Designing a minibinder against a CopG ribbon-helix-helix protein

This site posed a mixed chemical problem: an exposed strand edge with backbone groups to pair, nonpolar side chains to cover, and lysine and arginine charges close by. The target was a bacterial ribbon-helix-helix protein CopG domain-containing protein. All structures and binding effects here were model predictions, and experiments might show otherwise.

Target sequence: MATTKTATLTFRIDPGLKEALRTAAQQEHRSIANMVEVLIRDYCGRNGINIEEANPSGSTRRGPATSN

The 85-residue starting binder: SRDTIVAANFSFVVIIEENYGDTDYDLDIYRGTDPDDPNVPHIDAMVSTGKKGLLAIAKEAIADYKKELGSYADDVIAEIKAILA

Modelled complex:
Amino acid sequence: MATTKTATLTFRIDPGLKEALRTAAQQEHRSIANMVEVLIRDYCGRNGINIEEANPSGSTRRGPATSN
Amino acid sequence: SRDTIVAANFSFVVIIEENYGDTDYDLDIYRGTDPDDPNVPHIDAMVSTGKKGLLAIAKEAIADYKKELGSYADDVIAEIKAILA
């Protein structure tokens, strides 16, 4: 598959929010699209929302070993 | 790339940023001719992951300002379309 992104996202939002999103994306060296993806995945992970992966080389989502 | 269109005391800043695997299409609208002037208000903001999506939402936004833009509204849309082509 040539690309894993088949949906288009379009936002008309508060200028201050868009500027904050742009700044965050730039700090992470990401596109705005990729930054939104990261934010979605972060929220879903923290809130127990399952995300089905379209990636053909899928990876485990089991709880990893963590340390303090 | 960053392109600025000035019409009827508005600035329309079109930004196309290509990152690995992604392209962002932005439009920012300011009420004033210098979008970098802190006294010029940033009045509207749009972003899309596709150029057709950006053009569609830009047409909606520009229609909201059509009373002030007058006949320049169609010219601004045409310039945005050319930038996105």
């Amino acid at each position: 598959m040539a690309t894993t992104k088949t949906a288009t996202l379009t936002f008309r939002i508060d200028p201050g929010l868009k500027e904050a999103l742009r700044t965050a994306a730039q700090q992470e060296h990401r596109s705005i699209a990729n930054m939104v993806e990261v934010l979605i995945r972060d929220y879903c992970g923290r809130n127990g929302i399952n995300i089905e992966e379209a990636n053909p080389s899928g990876s485990t989502r089991r709880g990893p070993a963590t340390s303090n | 790339s960053r392109d600025t269109i000035v019409a009827a005391n508005f600035s329309f800043v079109v930004i196309i940023e290509e990152n690995y695997g992604d392209t962002d299409y932005d439009l920012d609208i300011y009420r004033g001719t210098d979008p970098d002037d802190p006294n010029v208000p940033h009045i509207d903001a749009m972003v899309s992951t596709g150029k057709k999506g950006l053009l569609a939402i830009a047409k909606e936004a520009i229609a909201d300002y059509k009373k002030e833009l007058g006949s320049y509204a169609d010219d601004v849309i045409a310039e945005i379309k050319a930038i996105l082509a």

In the starting model, the binder's fourth strand and the following loop paired with target L9, F11 and I13. Its third strand faced target K18, R22 and S31 to A33, while its first helix lay against target T10 and R12.

Compared with the starting design, the mutant carrying V47->F showed a predicted gain in affinity. This fourth-strand valine had paired its backbone with target F11 and packed against F11 and I32. Phenylalanine kept those contacts and also reached target L9 and A33, so the larger ring probably filled the nonpolar patch better. This mutant became the current lead.

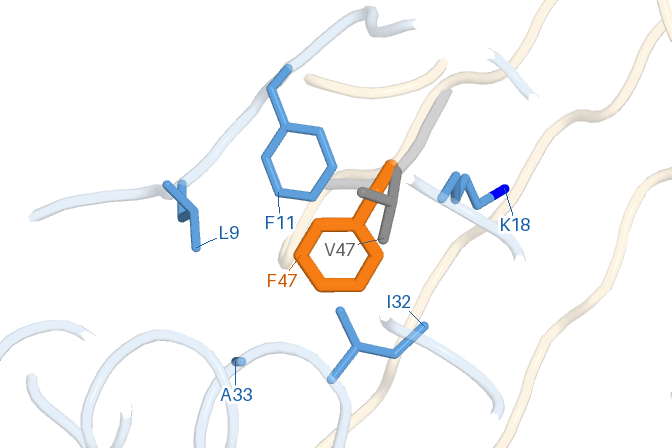
V47->F near target L9, F11, I32 and A33, with the old side chain gray, the new one orange and target residues blue. Here and below, any dashes link polar atoms that lie close in one sampled model; only those that persist from model to model count as bonds in the text.

With T4->V and E79->R, predicted binding stayed about the same. These positions, in the binder's first strand and second helix, had no consistent target contact before or after. Neither mutation was kept.

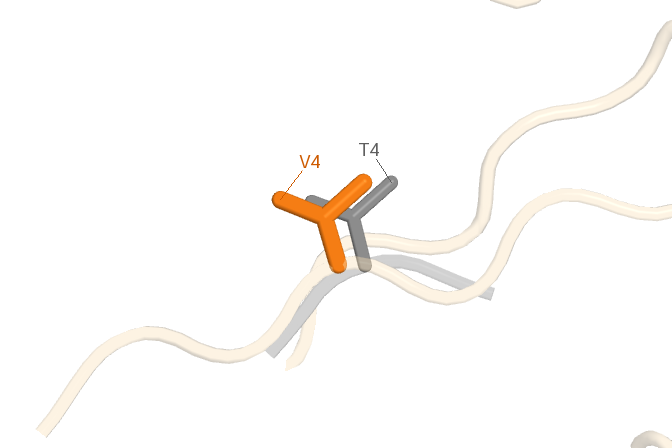
T4->V, with no target residue close enough to draw.

Bearing I57->W, the binder was predicted to bind much less strongly than the current lead. Tryptophan touched target T10, F11 and R12 from the first helix, just as isoleucine had, but binder A61 lost its packing against R12. The bulky ring may have kept the helix from settling onto the target.

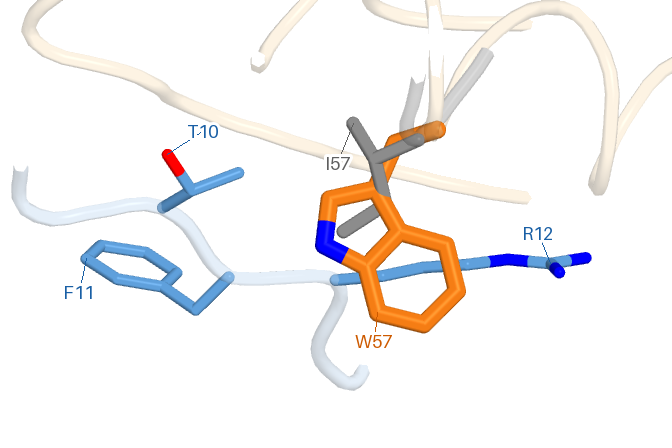
I57->W beside target T10, F11 and R12.

For D24->Y with H42->S, predicted binding was lower. In the third strand, tyrosine kept the aspartate's contacts with target S31 and I32 and added hydrogen bonds to S31 and the A33 backbone. In the loop, serine retained the histidine's contact with target P15 but not with E19. Binder D28 also lost its salt bridge to target R22. The added hydrogen bonds apparently did not offset the losses, though neither mutation could be blamed separately.

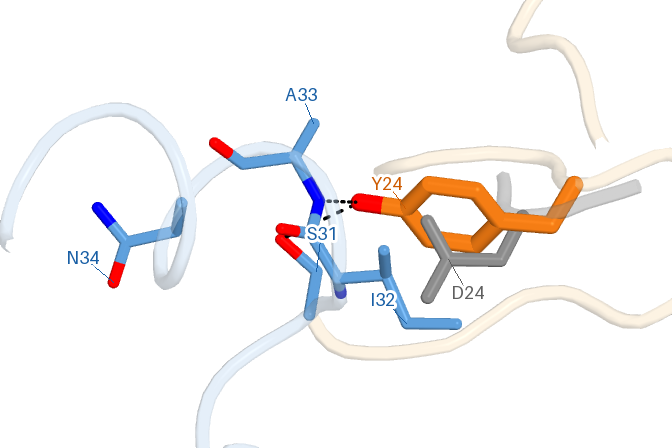
D24->Y near target S31, I32, A33 and N34.

D22->E seemed neutral for predicted binding. This third-strand residue still hydrogen-bonded to target S31, although it no longer packed against it. The current lead kept its aspartate.

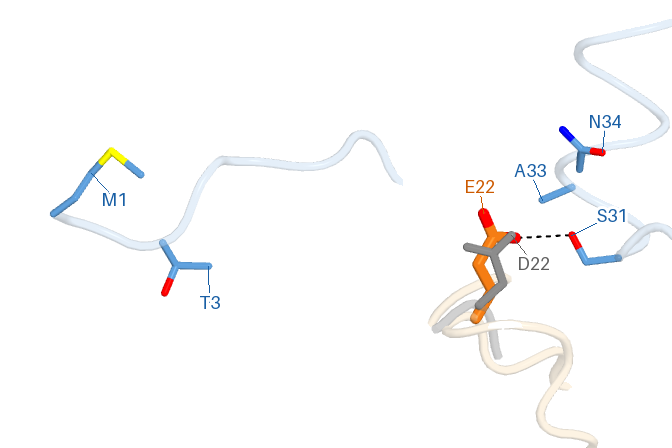
D22->E near target S31, A33 and N34.

Relative to the current lead, T49->V brought a predicted loss of affinity. Just past the fourth strand, threonine had held the target L9 backbone through both its own backbone and its hydroxyl. Valine, similar in shape but lacking the hydroxyl, kept only the backbone pairing and the packing. The missing hydrogen bond was the likely cost.

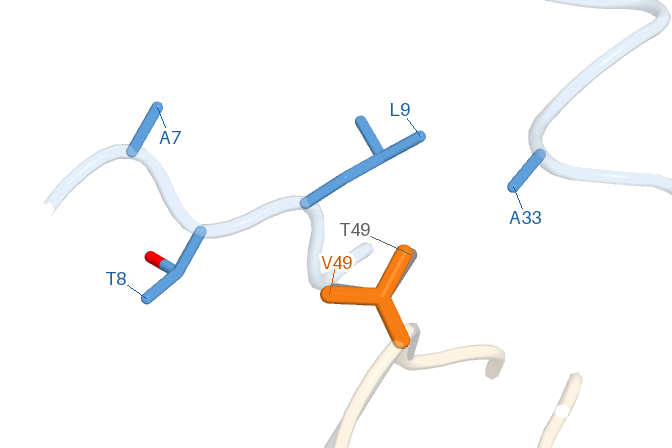
T49->V beside target T8, L9 and A33.

With H42->L and D44->V, modelled binding deteriorated sharply. Leucine touched target P15 but not E19, and valine in the fourth strand replaced a salt bridge to target R12 with simple packing. Binder F47 and A61 also lost contact with target L9 and R12, respectively. Removing the arginine's charge partner was a plausible cause, but it was not tested alone.

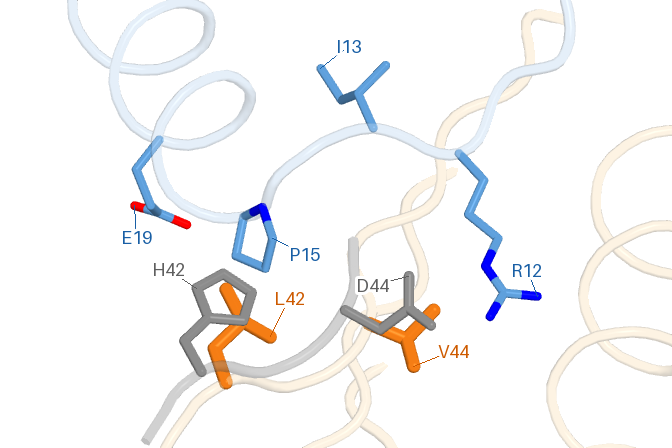
H42->L and D44->V near target R12, P15 and E19.

Carrying F47->V and S48->D in its fourth strand, the binder was expected to bind far more weakly. Valine gave up the ring's contacts with target L9 and A33, undoing the earlier gain. Aspartate hydrogen-bonded to and packed against target T10 as serine had, so the contacts did not reveal whether its charge added a penalty.

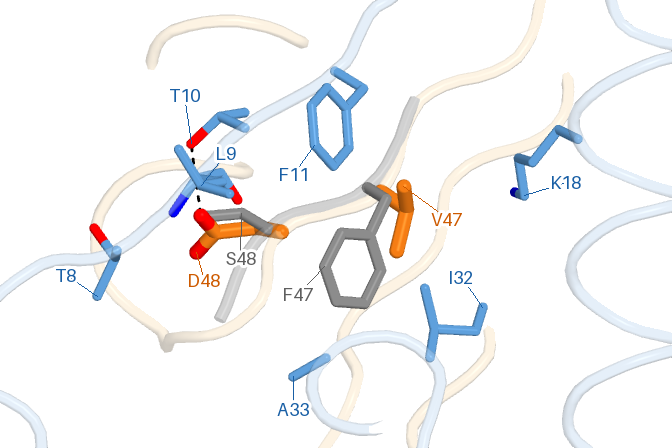
F47->V and S48->D near target L9, T10, F11 and I32.

For D28->Q with I43->F, computed binding was much lower. In the third strand, glutamine exchanged salt bridges to target K18 and R22 for a hydrogen bond to target E19, whose negative charge had sat close to the aspartate. Position 43, in the fourth strand, only grazed target P15 with either side chain. Binder M46 lost its hydrogen bond to K18, while binder E17 gained a salt bridge to R22. Weaker pairing with this basic patch may have outweighed the relief from repulsion, though the phenylalanine could have contributed.

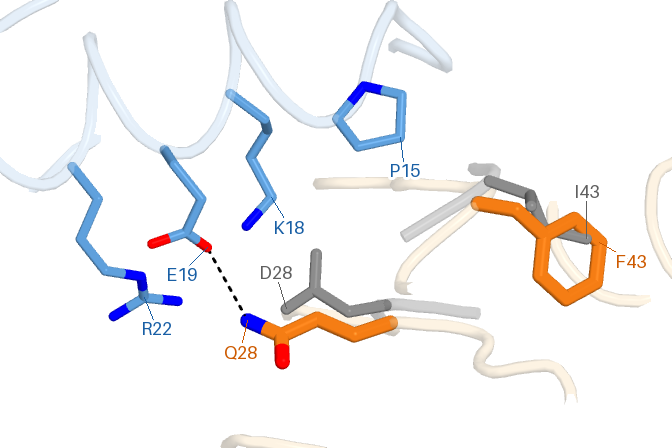
D28->Q and I43->F near target P15, K18, E19 and R22.

A61->E appeared to hurt predicted binding. Alanine in the first helix had packed against target R12, and glutamate added a salt bridge to it, but binder F47 and T49 both stopped packing against target L9. With binder D44 and D64 already paired with R12, another acid perhaps offered little while shifting the fit.

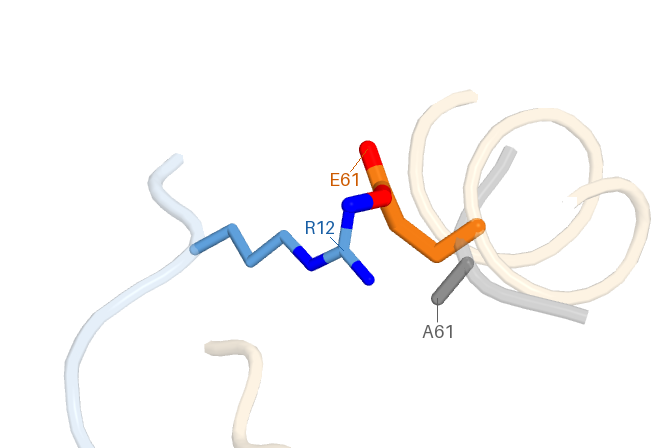
A61->E beside target R12.

Against the current lead, the mutant with H42->Q and F47->V showed a predicted drop in affinity. Glutamine kept the loop's contact with target P15 and lost E19, while valine again fell short of target L9 and A33. The result fitted a preference for phenylalanine at 47 and left the glutamine's effect unresolved.

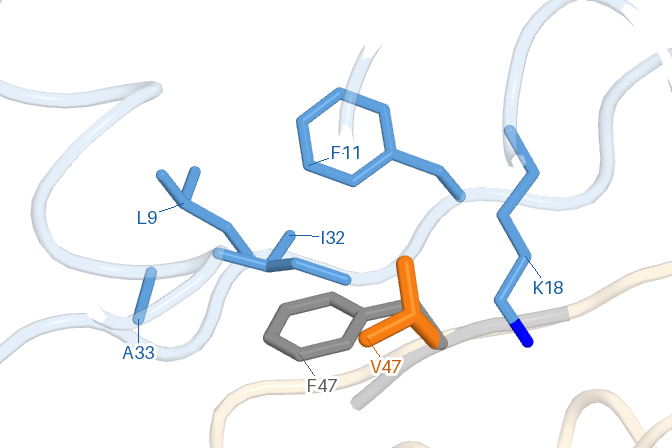
F47->V near target L9, F11, I32 and A33.

With N19->R, modelled binding was essentially unchanged. This second-strand asparagine had no lasting target contact in the current lead, and arginine merely brushed target Q26 and S31. It was not adopted.

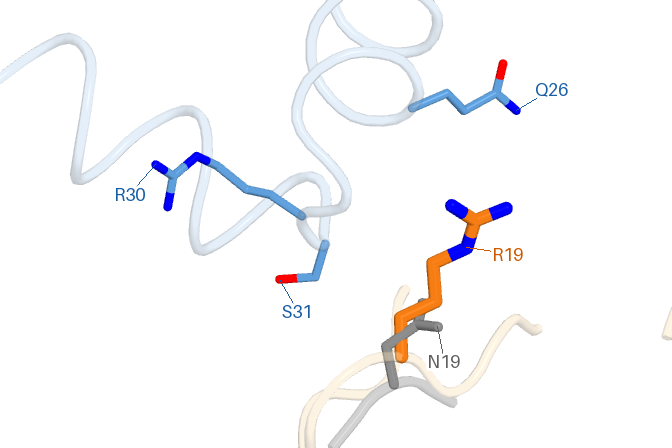
N19->R near target Q26, R30 and S31.

Bearing D24->E and H42->K, the binder was predicted to bind far more strongly. Glutamate, one carbon longer than aspartate, formed a salt bridge with target R22 and kept its packing and hydrogen bond at target I32, while binder Y20 picked up the packing against target S31. Lysine at 42 touched only target P15. Binder D28 lost both its bridge to R22 and its close approach to target E19, but that had also happened with D24->Y and H42->S. The new salt bridge was therefore an attractive explanation, although neither mutation was isolated. Both entered the current lead.

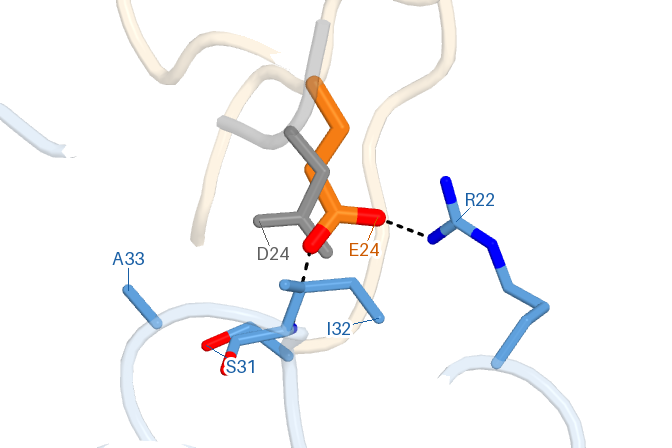
D24->E near target R22, S31, I32 and A33.

For I57->V with E79->R, predicted binding held about steady. The smaller valine kept the first helix against target T10 and R12 but lost F11, and position 79 again made no regular contact. Position 57 seemed to tolerate trimming better than enlargement. Neither mutation was retained.

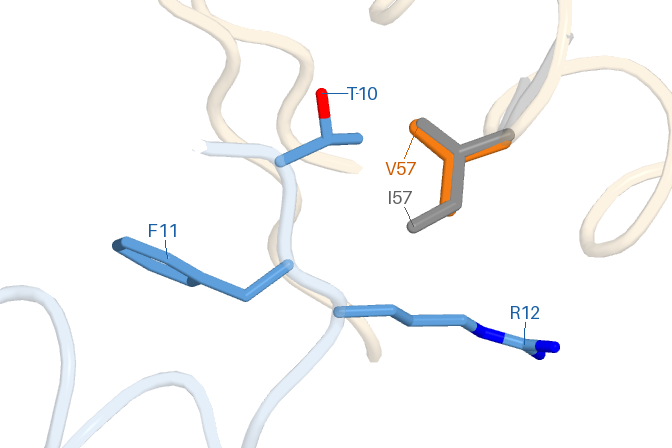
I57->V beside target T10, F11 and R12.

F47->R looked very damaging to predicted binding. Arginine preserved the backbone pairing and the packing against target F11 and I32 but lost L9, and binder Y20 came away from target S31. A positive charge was probably ill suited to this nonpolar patch, especially near target K18.

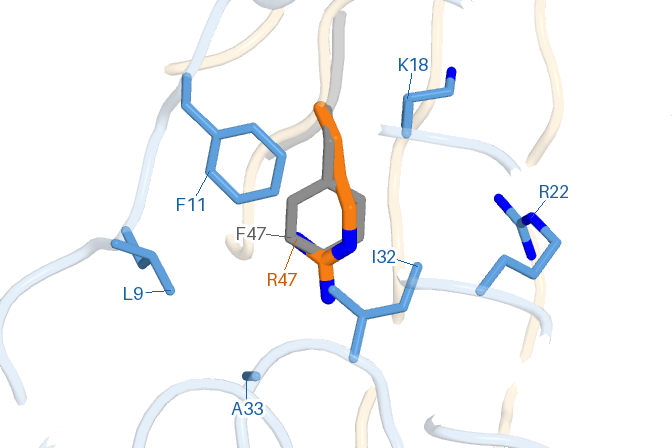
F47->R near target L9, F11, K18 and I32.

Compared with the current lead, Y20->R with F47->E gave a large predicted loss of affinity. In the loop, arginine kept the tyrosine's contacts with target H29 and R30 and hydrogen-bonded to the H29 backbone, but lost S31. Glutamate at 47 gained a salt bridge to target K18 and lost L9, while binder E24 lost its bridge to target R22. Neither charge appeared to substitute for the ring at 47, though the mutation at 20 may have shared the blame.

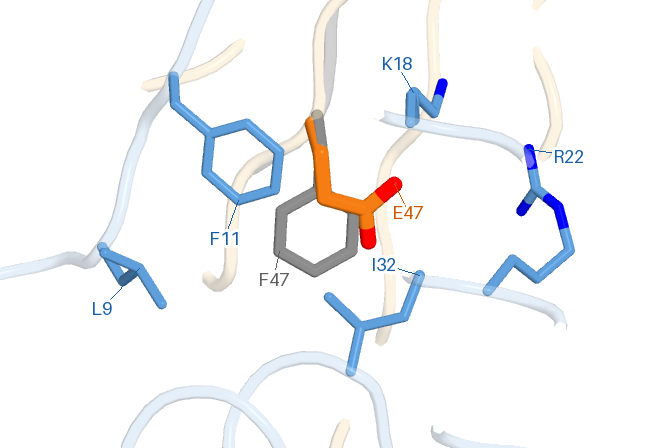
F47->E near target L9, F11, K18 and I32.

The best design combined V47->F, D24->E and H42->K. It was predicted to bind far better than the starting binder, and its interface was modelled with confidence.

Final sequence: SRDTIVAANFSFVVIIEENYGDTEYDLDIYRGTDPDDPNVPKIDAMFSTGKKGLLAIAKEAIADYKKELGSYADDVIAEIKAILA

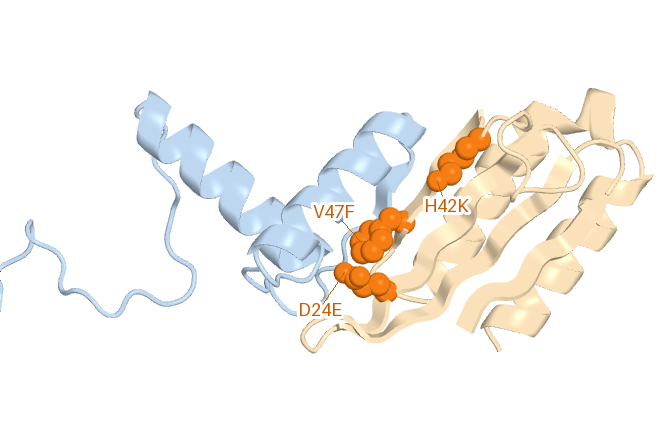
The final complex, with the target pale blue, the binder pale orange and side chains that differ from the start as orange spheres.

The predictions favored a binder that paired backbones with target I13, F11 and L9 through positions 45, 47 and 49, with phenylalanine at 47 covering target L9, F11 and I32 and a hydroxyl at 49. Around that core, the best model placed acids at binder 24, 26 and 28 against target K18 and R22, and at 44 and 64 against target R12. Glutamate at 24 was favored together with lysine at 42. The helix fitted best with a moderate aliphatic side chain at 57 and alanine at 61, while the changes tried at binder 4, 19, 22 and 79 mattered little. The models argued against a smaller or charged residue at 47, valine at 49, tryptophan at 57 and an extra acid at 61, and, less certainly, against removing the acids at 28 and 44.